Practice Problems in Interface Design: A Nanobody Against a Luciferase Domain-Containing Protein

The target is a luciferase domain-containing protein, and the binder is a nanobody; residues are numbered sequentially along each chain.

Target sequence: MLLESLRQELLSWNGVSEHPHRFGGVEFRYKNKELGHLHGENLVDFPFPKLVRDELIQARLADPHHVLPNSGWVSFWIKGEQDIPHLLKLFKMQYDRITKK
Starting nanobody: QVQLVESGGGLVQPGGSLRLSCAASGFNGFILLMGWYRQAPGKQRELVARFLGIGATRYADSVKGRFTISGDNAKNTVYLQMNSLKPEDTAVYYCNARRLGDDVDDDGEDYWGQGTQVTVSS

Modelled complex:
């Protein structure tokens, strides 16, 4: 499974759980707040504040969301296991934003 | 409590260099969004450079190619290397950190340092 190491790492984080997402996808939450969700093994979507979304896109670290390009959502198209460290950084940034005050 | 402490300002001749530092304390270990702003007498405060913790940077057009922002996540510190300084760069430079809210629609809170004077003069 291409993304099994990503899944295992995320589930090791305090308070993180996985849930079904539509079209056979998987979403990860901290309690009742979504960190991000997978569509198959090719795409991850993240809900960020628009300010964070804008910085990620201008730096080419993520793409505008494939359906909602003017929102705070971003998309990342997965090419292989080499992307897992970057995906973990995006999930960690989201996790830290939600859990660290 | 969040505290931002700037250092590195001073007087320098045109063409010179300065390195500003800003250390943050009171954050829960990870700094997402920090930057430098400046304000010259009689002018509005303006963005100089912004750093997002995973490496994204942004610069004002007036400083691009001359200034470099960088960060050290282990020390909760952001730096501004200022090269080829011009009299027009004379201003008080402020460190800024944005604590983002839980929800994507929460604007969060800005925190500001006390400012450090940079003067570029013959």
């Amino acid at each position: 499974m291409l993304l099994e190491s990503l899944r295992q790492e995320l589930l090791s984080w305090n308070g993180v759980s996985e849930h079904p997402h539509r079209f056979g996808g998987v979403e990860f939450r901290y309690k009742n707040k979504e960190l991000g969700h997978l569509h198959g093994e090719n795409l991850v979507d993240f809900p960020f504040p628009k300010l964070v979304r804008d910085e990620l896109i201008q730096a080419r670290l993520a793409d505008p969301h494939h359906v909602l390009p003017n929102s705070g959502w971003v998309s990342f198209w997965i090419k292989g296991e080499q992307d897992i460290p970057h995906l973990l950084k995006l999930f960690k940034m989201q996790y830290d934003r939600i859990t660290k005050k | 409590q969040v505290q931002l402490v700037e250092s590195g300002g001073g007087l320098v001749q045109p063409g010179g260099s300065l390195r500003l530092s800003c250390a943050a304390s009171g954050f829960n270990g990870f700094i997402l969004l920090m930057g430098w702003y400046r304000q010259a007498p009689g002018k509005q405060r303006e963005l100089v450079a912004r750093f997002l913790g995973i490496g994204a940077t942004r610069y004002a057009d007036s400083v691009k190619g001359r200034f470099t922002i960088s960060g050290d996540n282990a020390k909760n510190t952001v730096y501004l290397q200022m090269n080829s300084l011009k009299p027009e760069d004379t201003a008080v430079y402020y460190c800024n950190a944005r604590r983002l809210g839980d929800d994507v629609d929460d604007d969060g809170e800005d925190y500001w340092g006390q400012g450090t004077q940079v003067t570029v003069s013959s």

The structures and the verdicts on binding below are all computed by structure prediction; none has been measured.

1. Problem: The starting nanobody is the first reference. Val104, in its CDR3, rests against Pro47, Phe48 and Pro49 of the target. The edit is V104R, which puts a long, charged side chain in place of a small nonpolar one. Does predicted binding improve?
Solution: No, predicted binding is weaker, and the reference stays. Arg104 has no reliably modelled position. A likely reason is that a charged group is poorly suited to this largely nonpolar patch.

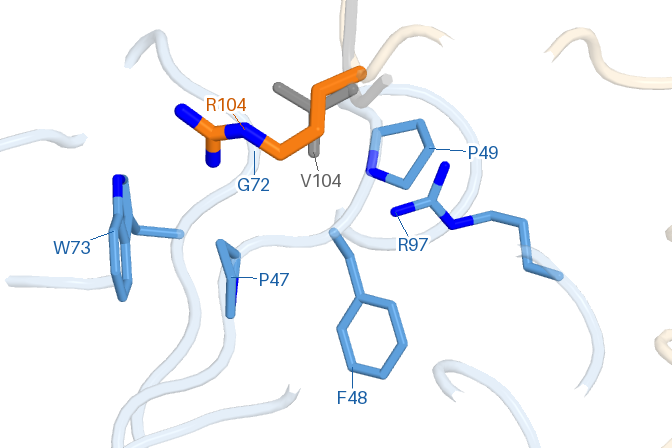
Close-up of V104R, with the old side chain in gray, the new one in orange, and target residues Pro47, Phe48, Pro49, Gly72, Trp73 and Arg97 in blue. Here and below, any dashes link polar atoms that lie close in one sampled model; the text follows the consensus of the predictions, so the two can differ.

2. Problem: Asp102, also in CDR3, lies against the target's Lys33, forms a salt bridge with its Lys101, and hydrogen-bonds to its Arg97 through the binder's own backbone. The edit D102R reverses the side chain's charge. What should happen?
Solution: The calculation sees essentially no change, so the edit is not carried forward. Arg102 keeps the backbone bond to Arg97, and its side chain hydrogen-bonds to the target backbone at Ile98 and Lys100. These new bonds may offset the lost salt bridge and the like charge of nearby Lys100.

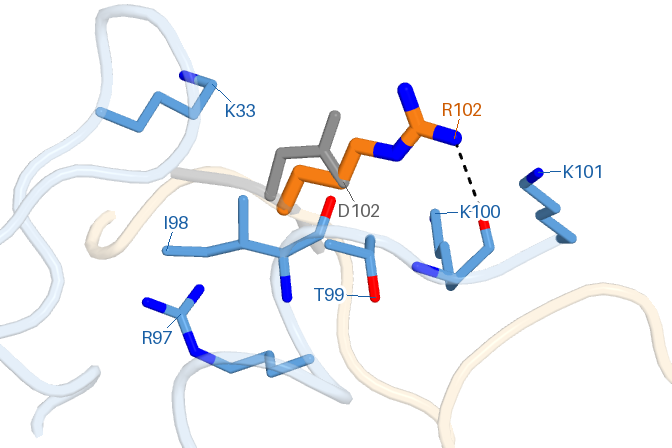
Close-up of D102R with target residues Lys33, Arg97, Ile98, Thr99, Lys100 and Lys101.

3. Problem: Gly53 in CDR2 has no lasting contact with the target. The edit G53S adds a small polar side chain. Is it favored or disfavored?
Solution: It is favored by the calculation, and the design with Ser53 becomes the new reference. The contacts explain little of this: Ser53 only grazes the target's Met93, while the binder's Asp102 gains contact with the target's Lys101. At least the small side chain seems to be tolerated here.

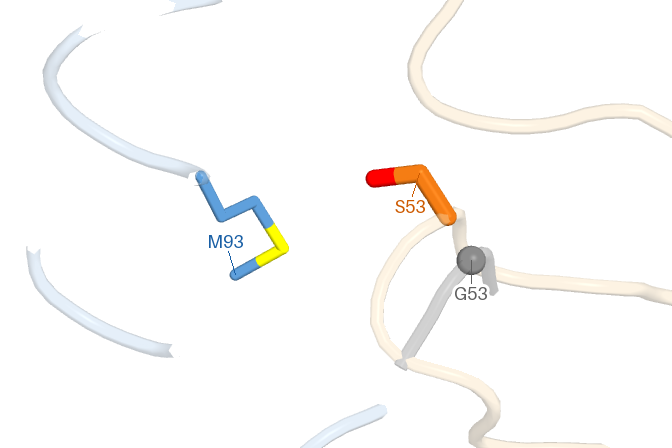
Close-up of G53S with target residue Met93.

4. Problem: Arg58 in CDR2 forms a salt bridge with Glu55 on a target helix and lies against the target's Gln58. The edit R58N substitutes a shorter, uncharged side chain. How does the design fare?
Solution: Predicted binding is much weaker, and the reference is kept. Asn58 only brushes Gln58. Binder Arg50 loses its packing against Glu55, and the backbone of binder Thr57 loses its hydrogen bond to Gln58. Probably the missing positive charge matters, since Asn cannot pair with Glu55 as Arg does.

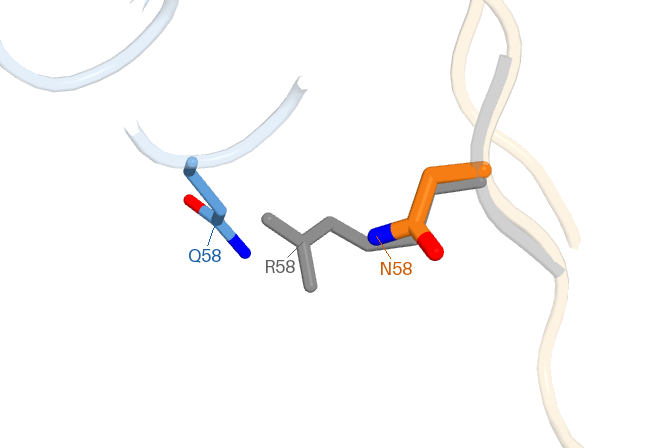
Close-up of R58N, the old binder laid onto the new pose, with target residue Gln58.

5. Problem: Ile54 in CDR2 sits against Lys89, Leu90 and Met93 on a target helix. The edit I54G removes the side chain altogether. What is the expected effect on affinity?
Solution: The edit is expected to reduce affinity sharply, and it is dropped. Position 54 no longer has a dependable modelled placement. Glycine has no side chain to fill the nonpolar space beside Leu90 and Met93, which plausibly accounts for the loss.

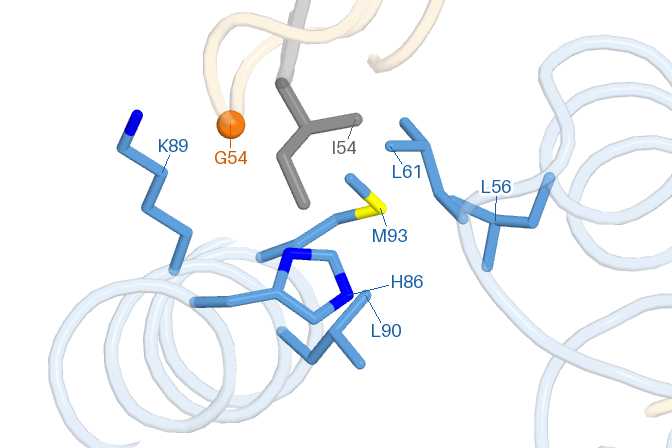
Close-up of I54G with target residues Leu56, Leu61, His86, Lys89, Leu90 and Met93.

6. Problem: Leu33 in CDR1 touches the target's Leu51. The edit L33R brings a positive charge close to the target's Glu55. Does the chance of a new charge pair pay off?
Solution: Not in this reference: the edit is strongly disfavored by the calculation and is not kept. Arg33 does form a salt bridge with Glu55, and binder Phe30 and Ile54 gain contacts with the target's Arg97 and Leu61. However, binder Arg50 loses packing on Glu55, and binder Leu52 loses Val52 and Leu56. The charge pair may not repay those losses.

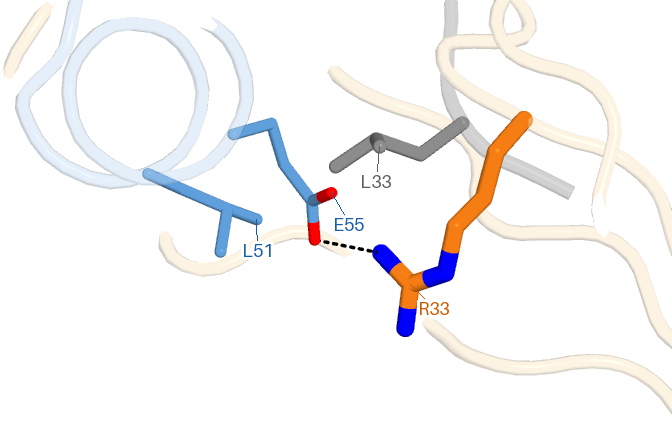
Close-up of L33R with target residues Leu51 and Glu55.

7. Problem: Position 58 is tested again. The reference still has Arg58, with its salt bridge to the target's Glu55 and its contact with Gln58. The edit is R58P, which brings in a rigid, uncharged residue. Is it tolerated?
Solution: It is not, and predicted binding is far weaker; Arg58 remains. Pro58 cannot be placed with confidence. Like Asn, Pro lacks the positive charge that can pair with Glu55, which is the likeliest shared reason.

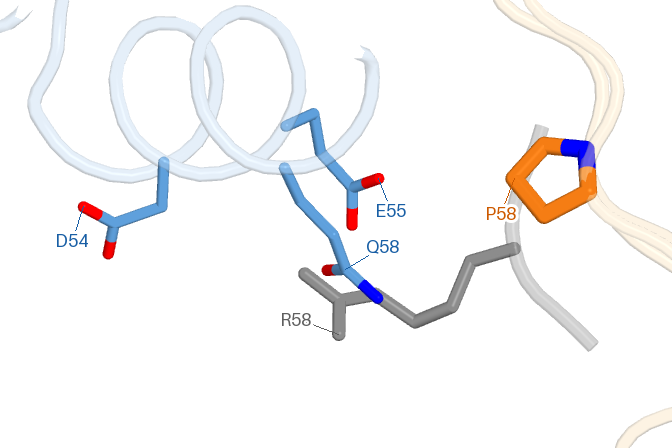
Close-up of R58P with target residues Asp54, Glu55 and Gln58.

8. Problem: Leu32 in CDR1 contacts the target's Val52, Met93 and Arg97. The edit L32F exchanges it for a larger, aromatic side chain. Is that an advantage?
Solution: Yes, predicted binding is stronger, and the design with Phe32 becomes the reference. Phe32 reaches the target's Leu51, Val52, Glu55 and Met93. Binder Arg58 also gains a hydrogen bond to Gln58, although binder Leu52 gives up Val52, Leu56 and Met93. The broader nonpolar surface of Phe probably suits this helix face.

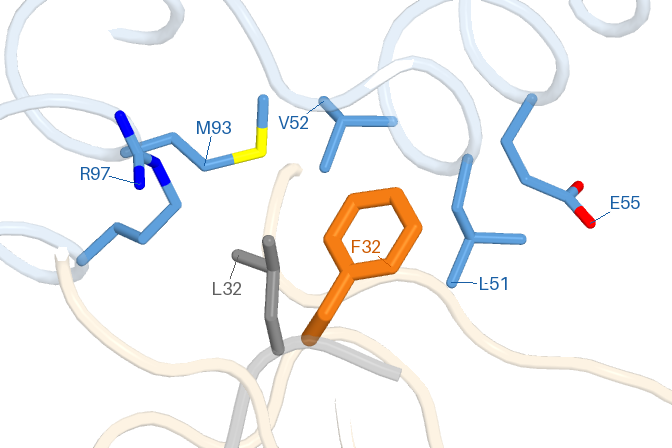
Close-up of L32F with target residues Leu51, Val52, Glu55, Met93 and Arg97.

9. Problem: Phe32 now covers the target's Leu51, Val52, Glu55 and Met93. The edit F32Y keeps the aromatic ring and adds a hydroxyl. Does so small a change matter?
Solution: It matters a great deal: the calculation strongly disfavors it, and Phe32 stays. Tyr32 keeps only Leu51 and Val52. Elsewhere, binder Phe30 loses Lys100, Arg98 loses Leu51, and the backbone of Gly101 loses its bond to Arg97. The added polar group may be unwelcome in a mostly nonpolar setting.

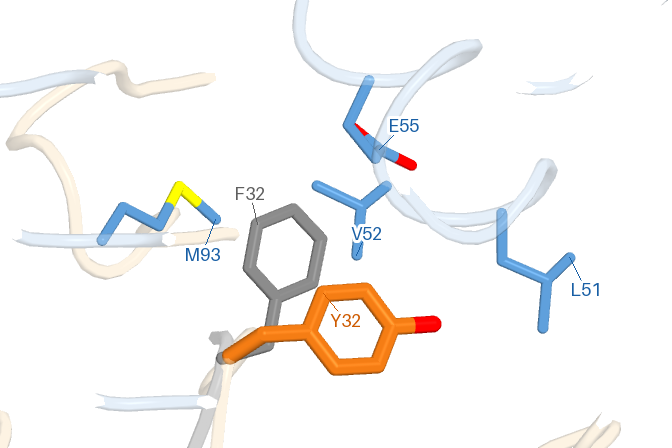
Close-up of F32Y with target residues Leu51, Val52, Glu55 and Met93.

10. Problem: Asp106 in CDR3 comes only marginally near the target's Pro49. The edit D106I replaces its negative charge with a nonpolar side chain. Is there anything to lose?
Solution: Apparently so, since affinity is expected to fall heavily, and the edit is rejected. Ile106 makes no lasting contact. Binder Leu52, Ile54 and Asp102 lose the target's Glu55, Leu56 and Ile98, respectively. The direct contacts do not explain so large a drop; loss of the acidic charge is one possibility.

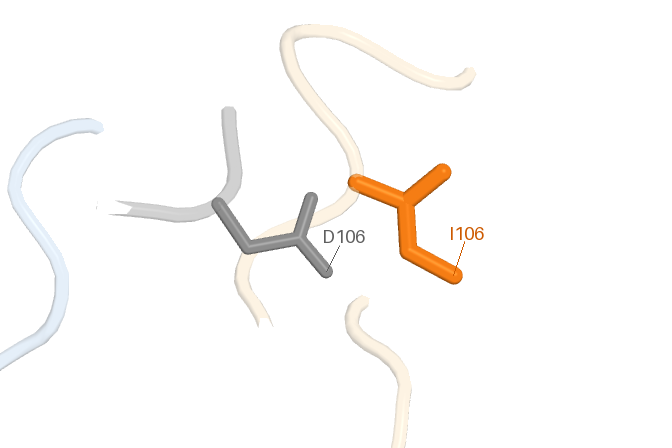
Close-up of D106I, the old binder laid onto the new pose, with no target residue close enough to be drawn.

11. Problem: The neighboring Asp107 makes only glancing contact with the target's Leu51. The edit D107S swaps the acid for a small, neutral polar residue. What does the calculation say?
Solution: Predicted binding is much weaker, so Asp107 is retained. Ser107 has the same slight contact with Leu51, while binder Ile54 loses Leu56 and Val104 loses Pro49. The contacts at position 107 itself offer no explanation, though the lost negative charge may contribute.

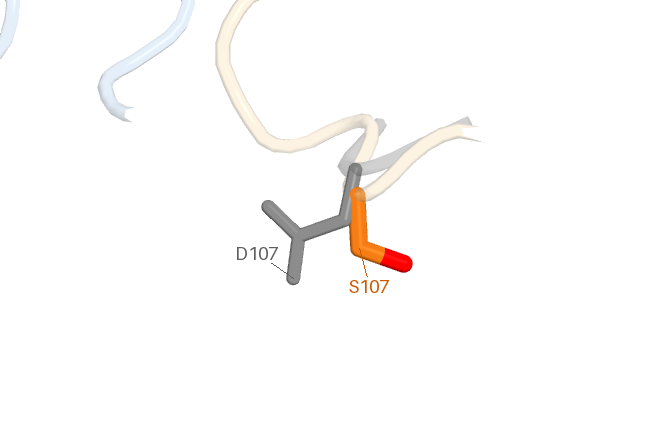
Close-up of D107S, with no target residue close enough to be drawn.

12. Problem: Arg98 in CDR3 lies against the target's Leu51. The edit R98K preserves the positive charge on a different side chain. Is it an even exchange?
Solution: Not quite: the edit is disfavored, though less severely than the previous one, and the reference stands. Lys98 still contacts Leu51, but binder Phe30 loses Lys100 and Val104 loses Pro49. Charge alone evidently does not settle the matter, and the contacts give no clear cause.

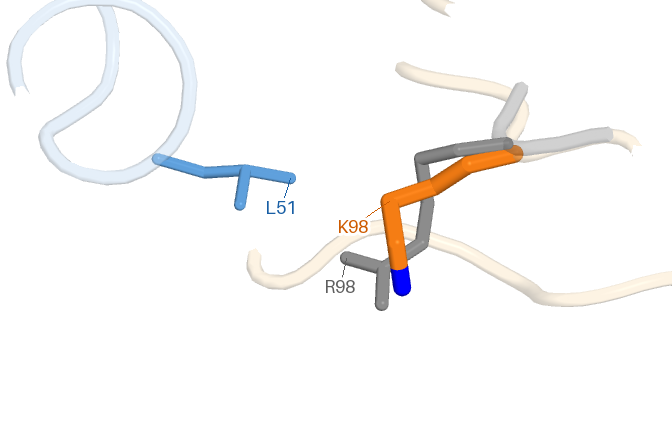
Close-up of R98K with target residue Leu51.

13. Problem: Asp103 in CDR3 sits at the margin of the target's Pro49 and Arg97. The edit D103W installs a large aromatic side chain. Will extra bulk find something to hold?
Solution: It does not, and a large loss of affinity is expected; Asp103 remains. Trp103 only skims Pro49, and binder Phe30 loses Lys100. Giving up a negative charge close to the target's basic Arg97 is a plausible reason.

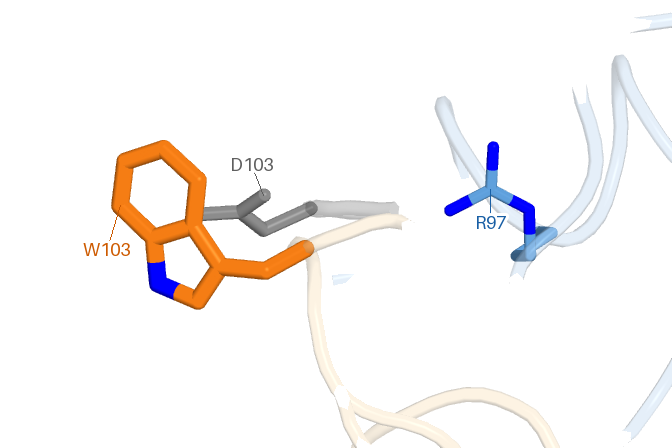
Close-up of D103W with target residue Arg97.

14. Problem: Gly29 in CDR1 shares a backbone-to-backbone hydrogen bond with the target's Lys101. The edit G29A adds just one methyl group. Can the loop accept it?
Solution: The calculation strongly disfavors it, and Gly29 is kept. Ala29 loses the bond, and neighboring Phe30 loses the target's Met93, Asp96 and Arg97. New contacts by binder Ile31, Ala56 and Thr57 do not make up for this. Even a methyl may be too much bulk here.

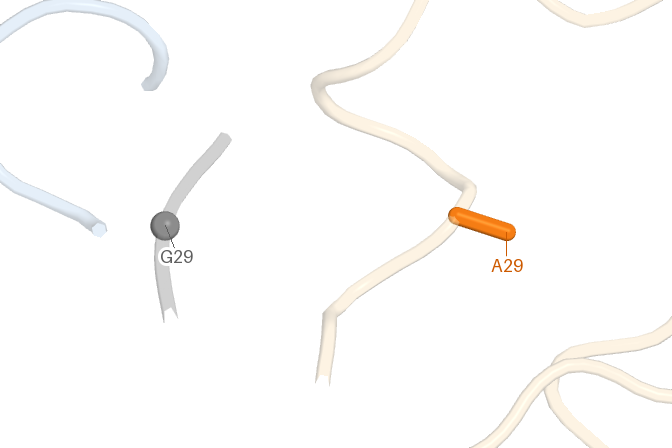
Close-up of G29A, the old binder laid onto the new pose, with no target residue close enough to be drawn.

15. Problem: In the current reference, Arg58 hydrogen-bonds to the target's Gln58 and lies against it. The edit R58K retains the positive charge. Does it hold up better than Asn or Pro?
Solution: It does, with predicted binding about level with the reference, but that is no gain, so Arg58 stays. Lys58 only lightly meets Gln58, while binder Arg50 picks up a hydrogen bond to that residue. Keeping a positive charge near the target's Glu55 may be what spares this edit.

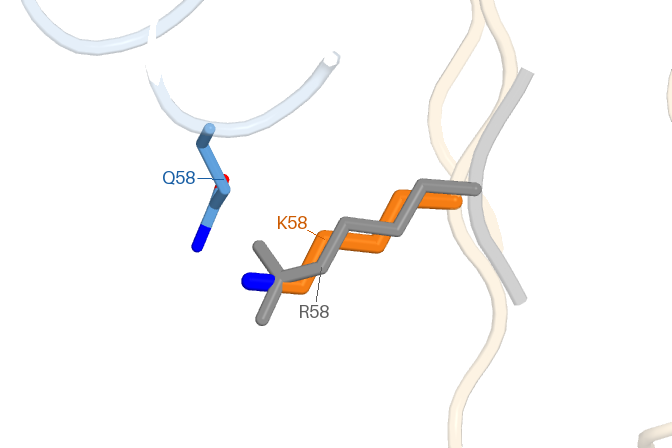
Close-up of R58K with target residue Gln58.

16. Problem: Leu100 in CDR3 rests on the target's Arg97. The edit L100Y introduces a larger aromatic side chain with a hydroxyl. Is affinity expected to rise?
Solution: On the contrary, it is expected to drop steeply, and the edit is discarded. Tyr100 has no trustworthy modelled placement, so the contacts cannot show why. Its greater size, its polar group, or both may fit poorly.

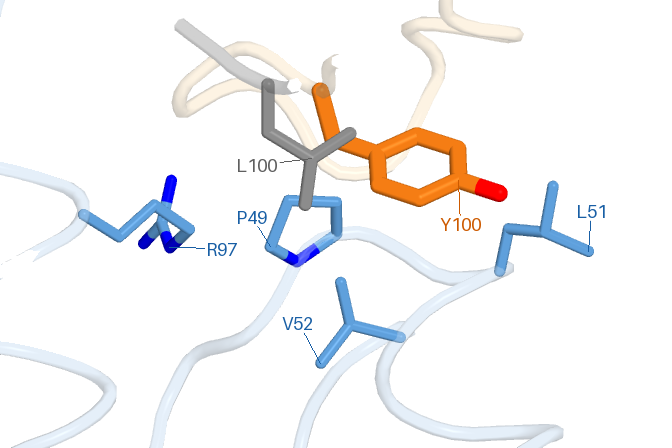
Close-up of L100Y with target residues Pro49, Leu51, Val52 and Arg97.

17. Problem: Ser53, now part of the reference, only skirts the target's Met93. The edit S53H offers a larger side chain that could reach further. Do more contacts mean a better design?
Solution: Here they do not; predicted binding is weaker, and Ser53 remains. His53 contacts Met93 and Asp96 and hydrogen-bonds to Asp96. Yet binder Phe30 loses Met93 and Lys100, and Leu52 loses Glu55. The bulkier residue may gain locally at its neighbors' expense.

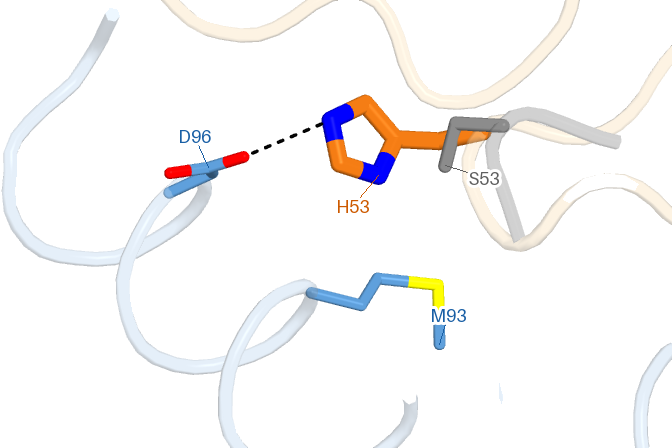
Close-up of S53H with target residues Met93 and Asp96.

18. Problem: L33R returns, this time with Phe32 rather than Leu32 beside it. Leu33 now has only a fleeting contact with the target's Glu55. Does the same edit meet the same fate?
Solution: No, this time it is favored, and the design with Arg33 becomes the reference. Arg33 again forms a salt bridge with Glu55. Binder Asp107 now hydrogen-bonds to the target backbone at Lys50 and Leu51, and Val104 trades Pro49 for Pro47. With little contact to give up at position 33, the opposite charges may now bring a net benefit.

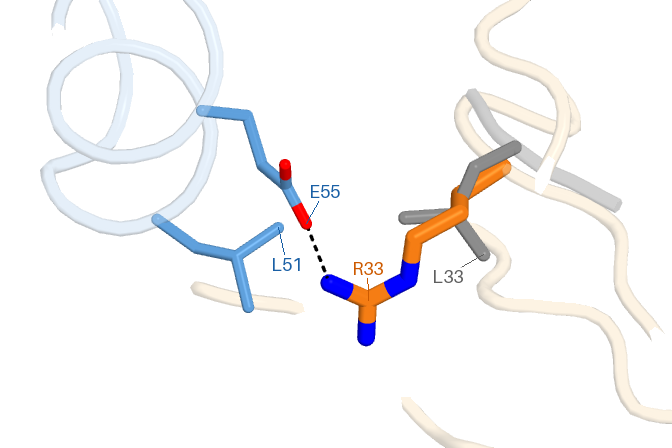
Close-up of L33R with target residues Leu51 and Glu55.

19. Problem: Asp103 lies at the fringe of the target's Lys33, Pro49 and Arg97. The edit D103E lengthens the side chain but keeps its negative charge. Is there a difference?
Solution: Hardly any: predicted binding is about the same, and Asp103 is kept. Glu103 has the same faint contacts. Unlike Trp, it preserves the acid near two basic target residues, which may be why it is tolerated.

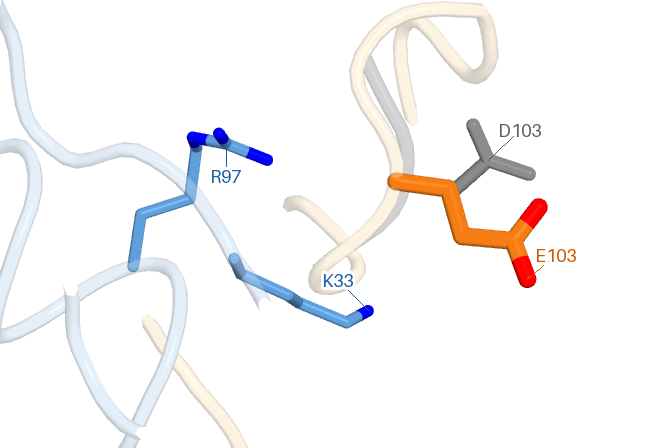
Close-up of D103E with target residues Lys33 and Arg97.

The best design overall is therefore the reference carrying G53S, L32F and L33R. Its predicted binding is far stronger than that of the starting nanobody.

Final nanobody: QVQLVESGGGLVQPGGSLRLSCAASGFNGFIFRMGWYRQAPGKQRELVARFLSIGATRYADSVKGRFTISGDNAKNTVYLQMNSLKPEDTAVYYCNARRLGDDVDDDGEDYWGQGTQVTVSS

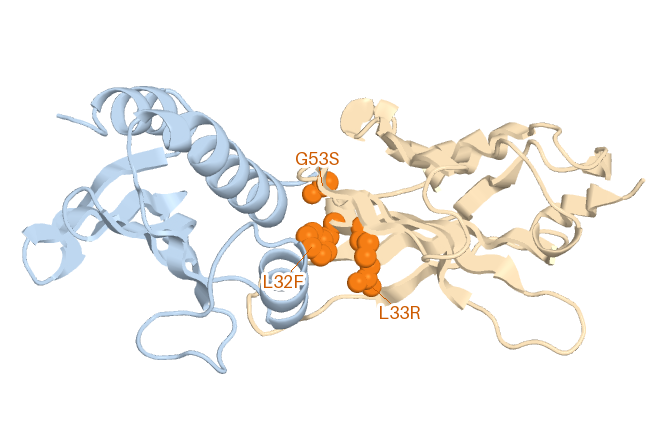
The whole final complex, with the target in pale blue, the binder in pale orange, and the side chains that differ from the start as orange spheres.

What this target wants from a binder, as far as the predictions go, is a nonpolar core with well-placed charges around it. At position 32, Phe is favored over both Leu and Tyr, against the target's Leu51, Val52 and Met93. Ile54 should keep its nonpolar side chain beside Leu90 and Met93, Leu100 should not become Tyr, and Val104 should not become Arg beside Pro47 and Phe48.

Around the target's Glu55, positive charge is favored. Position 58 accepts Arg or Lys but not Asn or Pro, and Arg33 helps once Phe32 is present, though not beside Leu32. Position 103 accepts either acid but not Trp. Asp106 and Asp107 are best left alone, although the reasons are unclear, and so is Arg98, where even Lys costs something. Position 102 tolerates a reversal of charge.

Small residues suit two places: Gly at 29, and Ser at 53, where His does worse despite its added contacts. The predictions thus advise against bulk at these loop positions, polar groups in the nonpolar core, and judging an edit by its own new contacts alone.